# Fitting a nanobody to a bacterial Sel1 repeat protein

A binder that covers charged and polar groups must make up for the water it displaces, while fitting its nonpolar side chains closely against the surface. This site on a bacterial Sel1 repeat family protein poses both problems, with glutamates lying near hydrophobic residues on a mostly helical face.

Target sequence: MLFELGMTYATGRDVPADLVSAHKWFNLAAMKGNRDAVRYRKEISEEMTSADIAEAQRAAREWLTMQ

Starting nanobody: QVQLVESGGSLVQPGGSLRLSCAASGRSISTDTVGWFRQAPGKEREFVAAINSDGGNTNYADSAKGRFTLSRDNTKNTVYLQMNSLKPDDTAVYYCAAGDRIVPTRRPEKYDYWGQGTQVTVSS

Computed backbone of the complex, before any changes:
């Protein structure tokens, strides 16, 4: 599930924390109406550079074209 | 009503070690990010370290890296800061803080609850 992937990468549970990946998965979950993904995307964005956020947004768009 | 109580602060010699505890009451902090901040006399409060709810994501100030280690015991509703290789510059009042966040942050305004502090003094 997209939201669970975002949580996994944000919290570092079972994998090293990776906020770029977390942001990507929260973006995709938010597009499907997940309100918690919107909240947590905002939270993690406060700890990311603008370059990291741009990369996460690009990665989310790329994932959508591969479906 | 949430209370955070720090303990473990003491006088130690340079090179010594201390373990600080931050015990919560009034609610569980097992789902919170917990941070440690410190303030020396005449200085601004500064970030030391923070740990997320399950311990998988930590953030350490440069001054703490390699010397300080965070851990948590959710069965005791408590977070610990193990401080090794202490230096006179580590002398400060240490505060713990908790906030409803999934990632650690250096920003004190993102923490909702604060303890009263415990004094750490590193001196010969």
């Amino acid at each position: 599930m997209l939201f669970e992937l975002g949580m996994t990468y944000a919290t570092g549970r079972d994998v090293p924390a990776d906020l770029v990946s977390a942001h990507k998965w929260f973006n995709l979950a938010a597009m499907k109406g997940n309100r918690d993904a919107v909240r947590y995307r905002k939270e993690i964005s406060e700890e990311m550079t603008s370059a990291d956020i741009a990369e996460a947004q690009r990665a989310a768009r790329e994932w959508l074209t591969m479906q | 009503q949430v209370q955070l109580v720090e303990s473990g602060g003491s006088l130690v010699q340079p090179g010594g070690s201390l373990r600080l505890s931050c015990a919560a009451s009034g609610r569980s902090i097992s789902t919170d990010t917990v941070g440690w901040f410190r303030q020396a006399p005449g200085k601004e409060r500064e970030f030391v370290a923070a740990i997320n709810s399950d311990g998988g994501n930590t953030n350490y100030a440069d001054s703490a890296k390699g010397r300080f280690t965070l851990s948590r015991d959710n069965t005791k509703n408590t977070v610990y800061l193990q401080m090794n290789s202490l230096k006179p510059d580590d002398t400060a009042v240490y505060y713990c803080a908790a906030g409803d966040r999934i990632v650690p942050t250096r920003r004190p305004e993102k923490y909702d609850y604060w303890g009263q502090g415990t004094q750490v003094t590193v001196s010969s």

All structures and binding outcomes here are computed, and none has been tested by experiment. Residues are numbered sequentially along each chain, not by an antibody scheme. Each mutant makes one change to the reference, the best nanobody so far. Positions 52 to 57 lie in its CDR2 loop, and positions 100 to 110 in CDR3.

## Ile102 to Phe

Ile102 packs against the target's Met7, Phe26 and Tyr40, and its backbone hydrogen-bonds to Glu43 there. Would Phe bind better or worse?

Far worse, by prediction. No reliable bound structure emerges, perhaps because the rigid ring is too large for this hydrophobic patch.

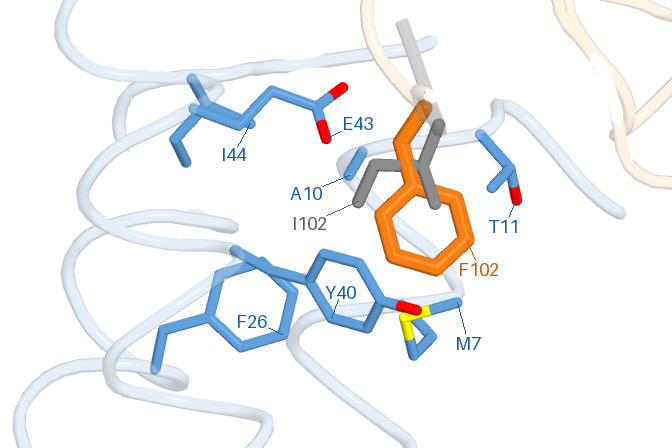
Ile102 to Phe, laid onto the reference pose near Met7, Phe26 and Tyr40, with the old side chain gray, the new one orange and target residues blue. These views use one predicted model apiece and draw its polar contacts as dashes; the text counts only contacts that most of the models share.

## Arg101 to Leu

Arg101 forms salt bridges with the target's Glu43, Glu46 and Glu47, and also meets Glu43 through packing and a hydrogen bond to its backbone. How does Leu affect binding?

Predicted binding is impaired. Leu keeps only the packing on Glu43, and the nanobody's Val103 loses contact with target Ala10 and Ile44. The acidic cluster probably needs a positive partner.

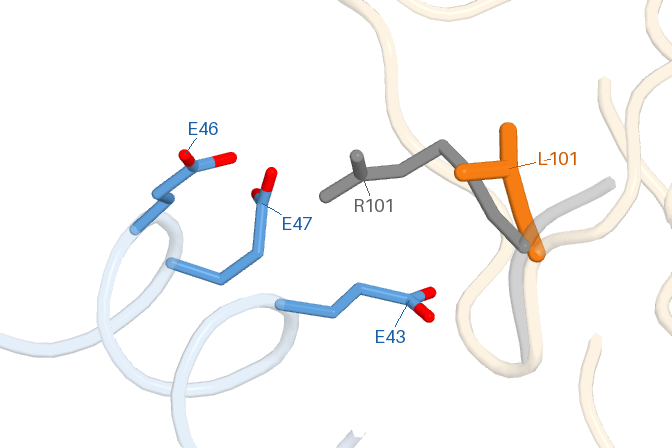
Arg101 to Leu, beside target Glu43, Glu46 and Glu47.

## Arg101 to Met

Met is closer in shape to the arginine that bridges those glutamates. Can this mutant out-bind the reference?

No, it falls short in the prediction. Met also merely packs on target Glu43, suggesting that a flexible chain cannot substitute for charge.

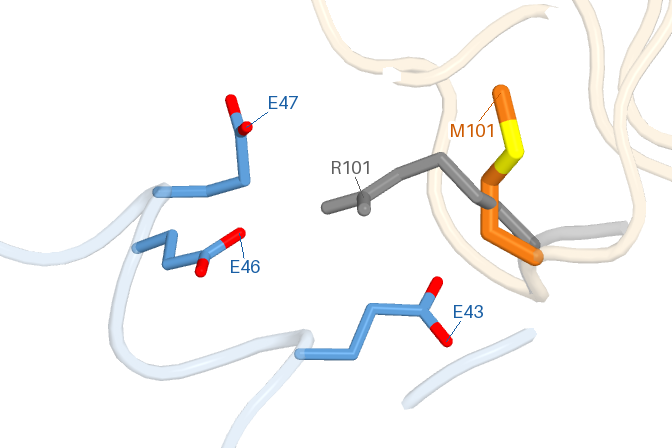
Arg101 to Met, with target Glu43, Glu46 and Glu47.

## Thr105 to Tyr

Thr105 hydrogen-bonds to the target's Glu47. Would Tyr make binding weaker or stronger?

Much weaker, the prediction indicates, with no dependable pose. Tyr has a hydroxyl too, but probably holds it too far out to serve.

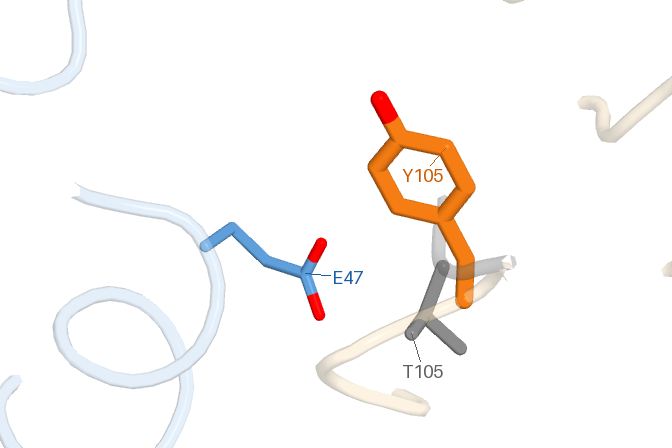
Thr105 to Tyr, laid onto the reference pose by target Glu47.

## Val103 to Ile

Val103 packs on the target's Ala10, Glu43 and Ile44, and its backbone hydrogen-bonds to Glu43. Is it true that an Ile mutant binds about equally well?

False; it is predicted to bind worse. Ile gains target Glu47 but leaves Ala10, and the nanobody's Asn52 loses its hydrogen bond to the target's Thr11 backbone. One extra carbon may be enough to unseat both loops.

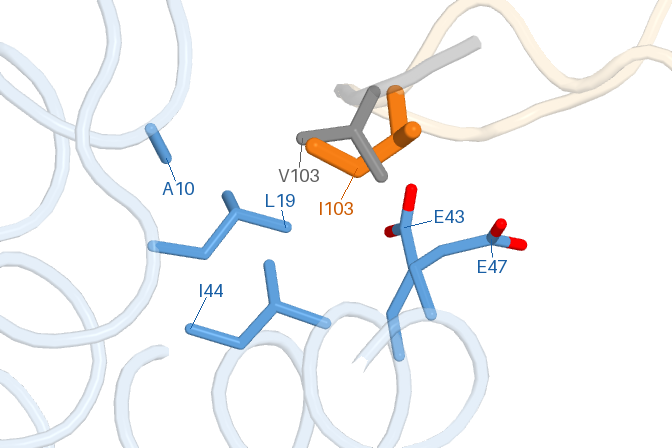
Val103 to Ile, among target Ala10, Glu43, Ile44 and Glu47.

## Gly56 to Leu

Gly56 only grazes the target's Thr11 and Gly12. Would Leu bind better or worse?

Worse than the reference, as modelled. Leu reaches target Arg13, but the nanobody's Asn57 comes away from target Ala17. The branched side chain may disturb its neighbour.

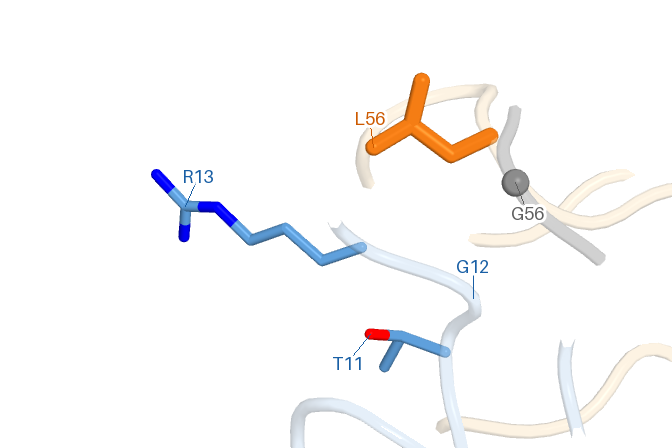
Gly56 to Leu, near target Thr11, Gly12 and Arg13.

## Thr105 to Ile

Ile branches like Thr105 but lacks the hydroxyl available to target Glu47. What happens to binding?

It is predicted to be severely impaired, and no convincing complex forms. Together with Tyr, this suggests a need for a small hydrogen-bond donor.

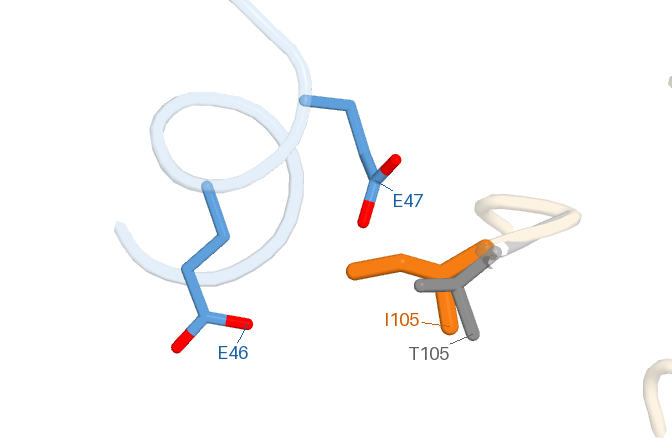
Thr105 to Ile, laid onto the reference pose near target Glu46 and Glu47.

## Ile102 to Leu

Leu rearranges the carbons that Ile102 sets against target Met7, Phe26 and Tyr40. Can it out-bind the reference?

Yes, it is predicted to, and this mutant becomes the reference. Leu keeps the old contacts and adds target Ala10 and Thr11. Moving the branch outward seems to fill the patch without the bulk of Phe. The gain comes although the nanobody's Asp100 loses a salt bridge to target Arg39, and its Val103 stops packing on target Glu43.

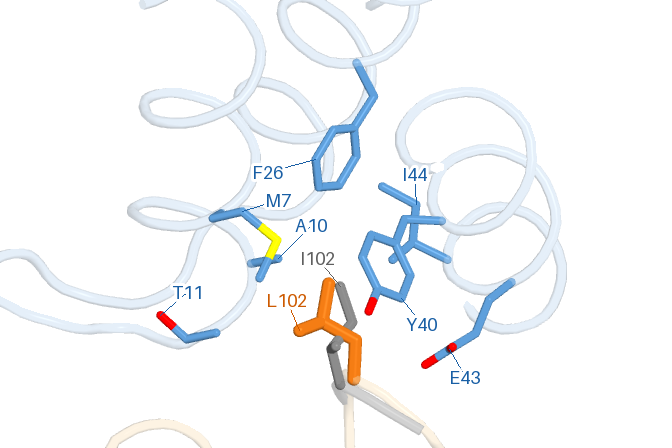
Ile102 to Leu, among target Met7, Ala10, Thr11, Phe26 and Tyr40.

## Arg107 to Tyr

Arg107 rests on the target's Glu46 and hydrogen-bonds to its backbone. Would Tyr bind more weakly or more strongly?

Probably neither; the two are predicted to be roughly equal. Tyr packs on target Glu47 instead, which may offset the lost contacts. Arg stays.

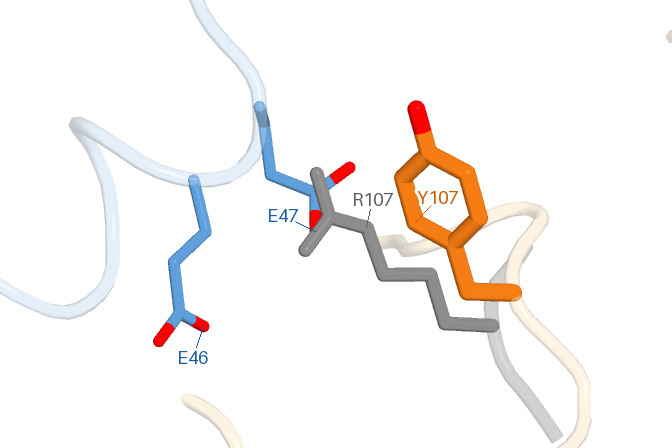
Arg107 to Tyr, beside target Glu46 and Glu47.

## Arg106 to Leu

Arg106 only brushes the target's Glu47. True or false: a Leu mutant binds about as well as the reference?

True, according to the prediction. Leu makes no lasting contact with the target, so this position seems to contribute little. The reference stands.

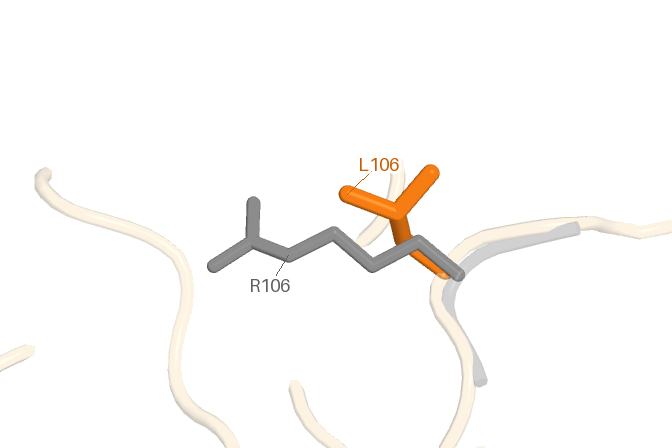
Arg106 to Leu, with no target residue close enough to draw.

## Val103 to Tyr

Val103 now packs on target Ala10 and Ile44, keeping its backbone bond to Glu43. Would Tyr bind better or worse?

Predicted binding is worse. Tyr adds a hydrogen bond to the target's Ala10 backbone and packs on Tyr40 and Glu43, but the pose shifts. The nanobody's Asn52 and Asn57 trade their bonds to the target backbone for bonds to its Tyr40, apparently a poor exchange.

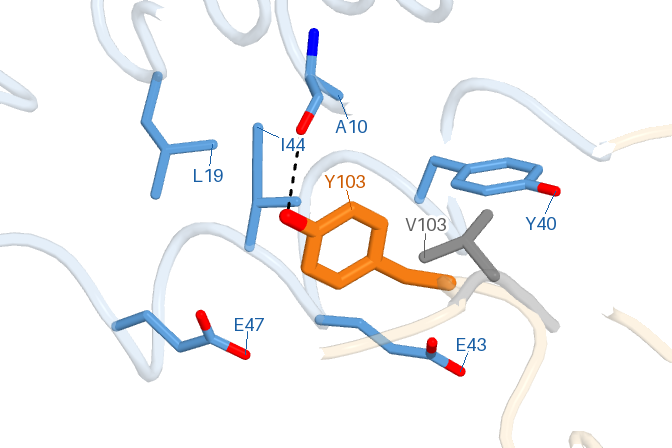
Val103 to Tyr, with the old binder laid onto the new pose near target Ala10, Tyr40, Glu43 and Ile44.

## Gly56 to Thr

Thr puts a polar, branched side chain where Gly56 skims target Thr11 and Gly12. How does binding respond?

It falls sharply in the prediction. Thr hydrogen-bonds to the target's Thr11 backbone, but the nanobody's Asn52 and Asn57 both lose their bonds to it. The salt bridge from Asp100 to target Arg39 returns without rescuing the mutant. Branching so near the backbone may distort CDR2.

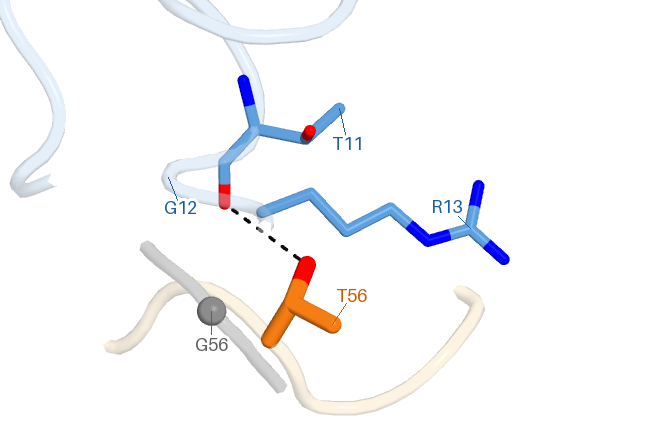
Gly56 to Thr, near target Thr11, Gly12 and Arg13.

## Asp54 to Asn

Asp54 lies at the fringe of target Thr11 and Arg13. Can an Asn mutant out-bind the reference?

Yes, by prediction, and it becomes the new reference, retaining Leu102. Asn touches the same residues just as lightly, so contacts do not explain the gain. Shedding a negative charge near an acidic site may help.

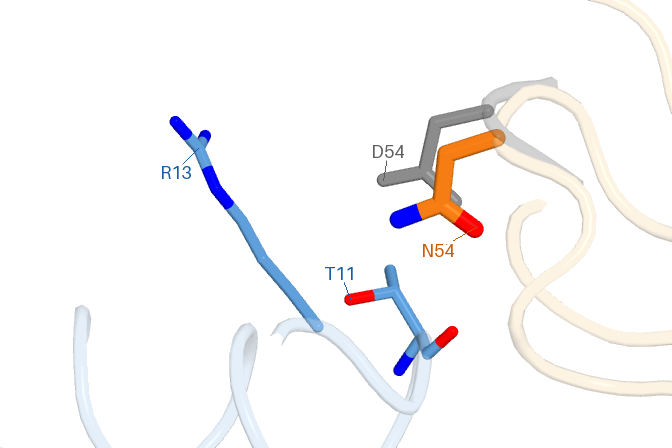
Asp54 to Asn, near target Thr11 and Arg13.

## Leu102 to Pro

Leu102 packs on target Met7, Ala10, Thr11, Phe26 and Tyr40, with a backbone bond to Glu43. Would Pro weaken or strengthen binding?

It is expected to weaken it greatly. Pro keeps only target Tyr40, and the nanobody's Arg101 loses its bridges to target Glu46 and Glu47, although Arg107 gains one to Glu46. Pro has a short reach and no backbone NH, and both probably matter.

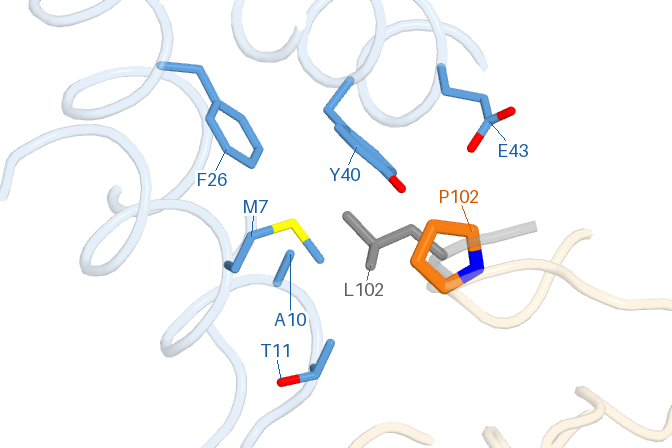
Leu102 to Pro, by target Met7, Phe26, Tyr40 and Glu43.

## Asn57 to Thr

Asn57 hydrogen-bonds to the target's Ala10 backbone, pairs backbone to backbone with Thr11, and packs on Thr11 and Ala17. Is it true that Thr does about as well?

False; predicted binding is far worse. Thr makes only glancing contacts, and the nanobody's Val103 loses target Ala10 and Ile44. Thr is probably too short to replace the amide.

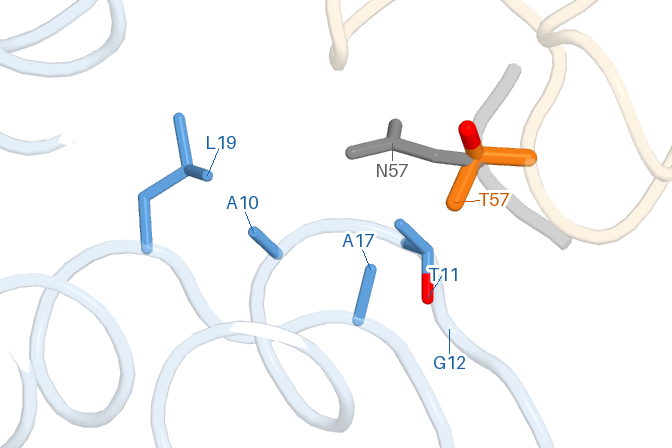
Asn57 to Thr, facing target Ala10, Thr11, Gly12 and Ala17.

## Asn57 to Gln

Gln extends by one carbon the amide that Asn57 offers to target Ala10. Would it bind better or worse?

Far worse, as computed. Gln keeps the Ala10 bond and Ala17 packing but loses Thr11, while the nanobody's Leu102 and Val103 both leave target Ala10. The extra length seems to spoil the spacing.

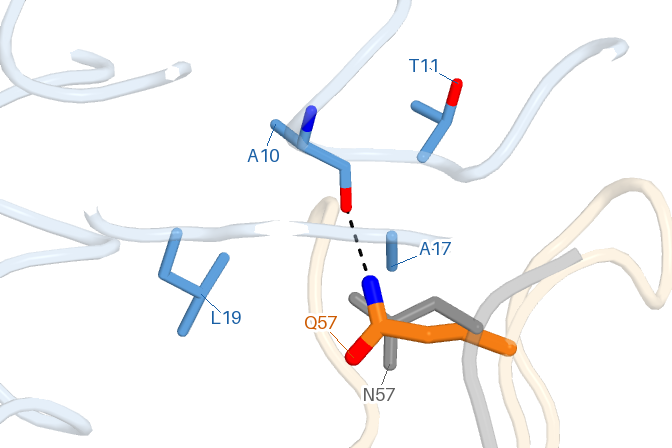
Asn57 to Gln, facing target Ala10, Thr11 and Ala17.

## Val103 to His

His puts a polar ring where Val103 meets target Ala10 and Ile44. What is the effect on binding?

A large loss is predicted. His keeps the backbone bond to target Glu43 but packs only on Glu47, and the nanobody's Asn57 loses its bond to target Ala10. Like Ile and Tyr, His appears too large.

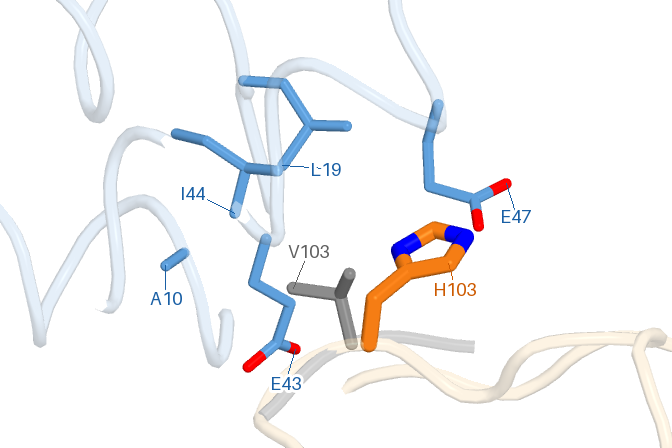
Val103 to His, among target Ala10, Ile44 and Glu47.

## Gly56 to Met

Gly56 sits lightly against target Thr11, Gly12 and Ala17. Can a Met mutant out-bind the reference?

No, the prediction is a tie, so Gly stays. Met packs on target Gly12, and the nanobody's Arg101 gains a bond to the target's Glu43 backbone. Unlike Leu and Thr, Met is unbranched, which may let it fit without disturbing CDR2.

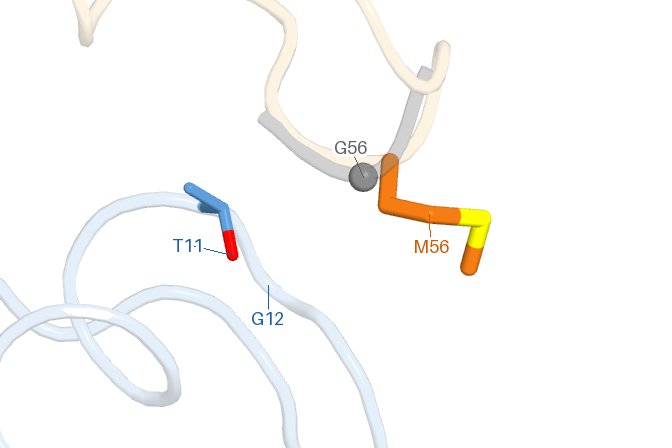
Gly56 to Met, beside target Thr11 and Gly12.

## What this target wants

The best design carries Ile102 to Leu and Asp54 to Asn. It has a confidently modelled interface and is predicted to bind far better than the starting nanobody.

Final nanobody: QVQLVESGGSLVQPGGSLRLSCAASGRSISTDTVGWFRQAPGKEREFVAAINSNGGNTNYADSAKGRFTLSRDNTKNTVYLQMNSLKPDDTAVYYCAAGDRLVPTRRPEKYDYWGQGTQVTVSS

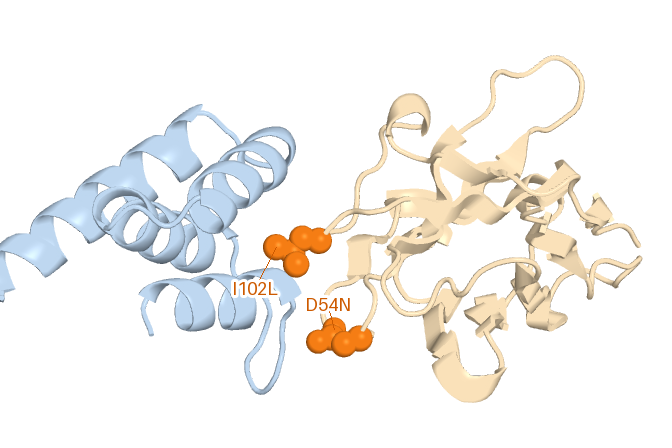
The final complex, with the target pale blue, the nanobody pale orange and the side chains of Asn54 and Leu102 as orange spheres.

In CDR3, the predictions favor Leu at 102 for the hydrophobic patch around target Met7, Phe26 and Tyr40, and compact Val at 103 against target Ala10 and Ile44. The target's glutamates are best met by positively charged Arg101 and the small hydroxyl side chain of Thr105. Lys110 also bridges to target Glu46, though its importance is untested, while positions 106 and 107 each tolerate the uncharged replacement tried.

In CDR2, the predictions favor Asn over Asp at 54, and preserving the hydrogen bonds from Asn52 and Asn57 to the target backbone at Ala10 and Thr11. They weigh against Phe or Pro at 102, larger residues at 103 or 105, loss of charge at 101, branching at 56, and a shorter or longer side chain at 57. A new contact seldom seems to pay when it displaces these anchors.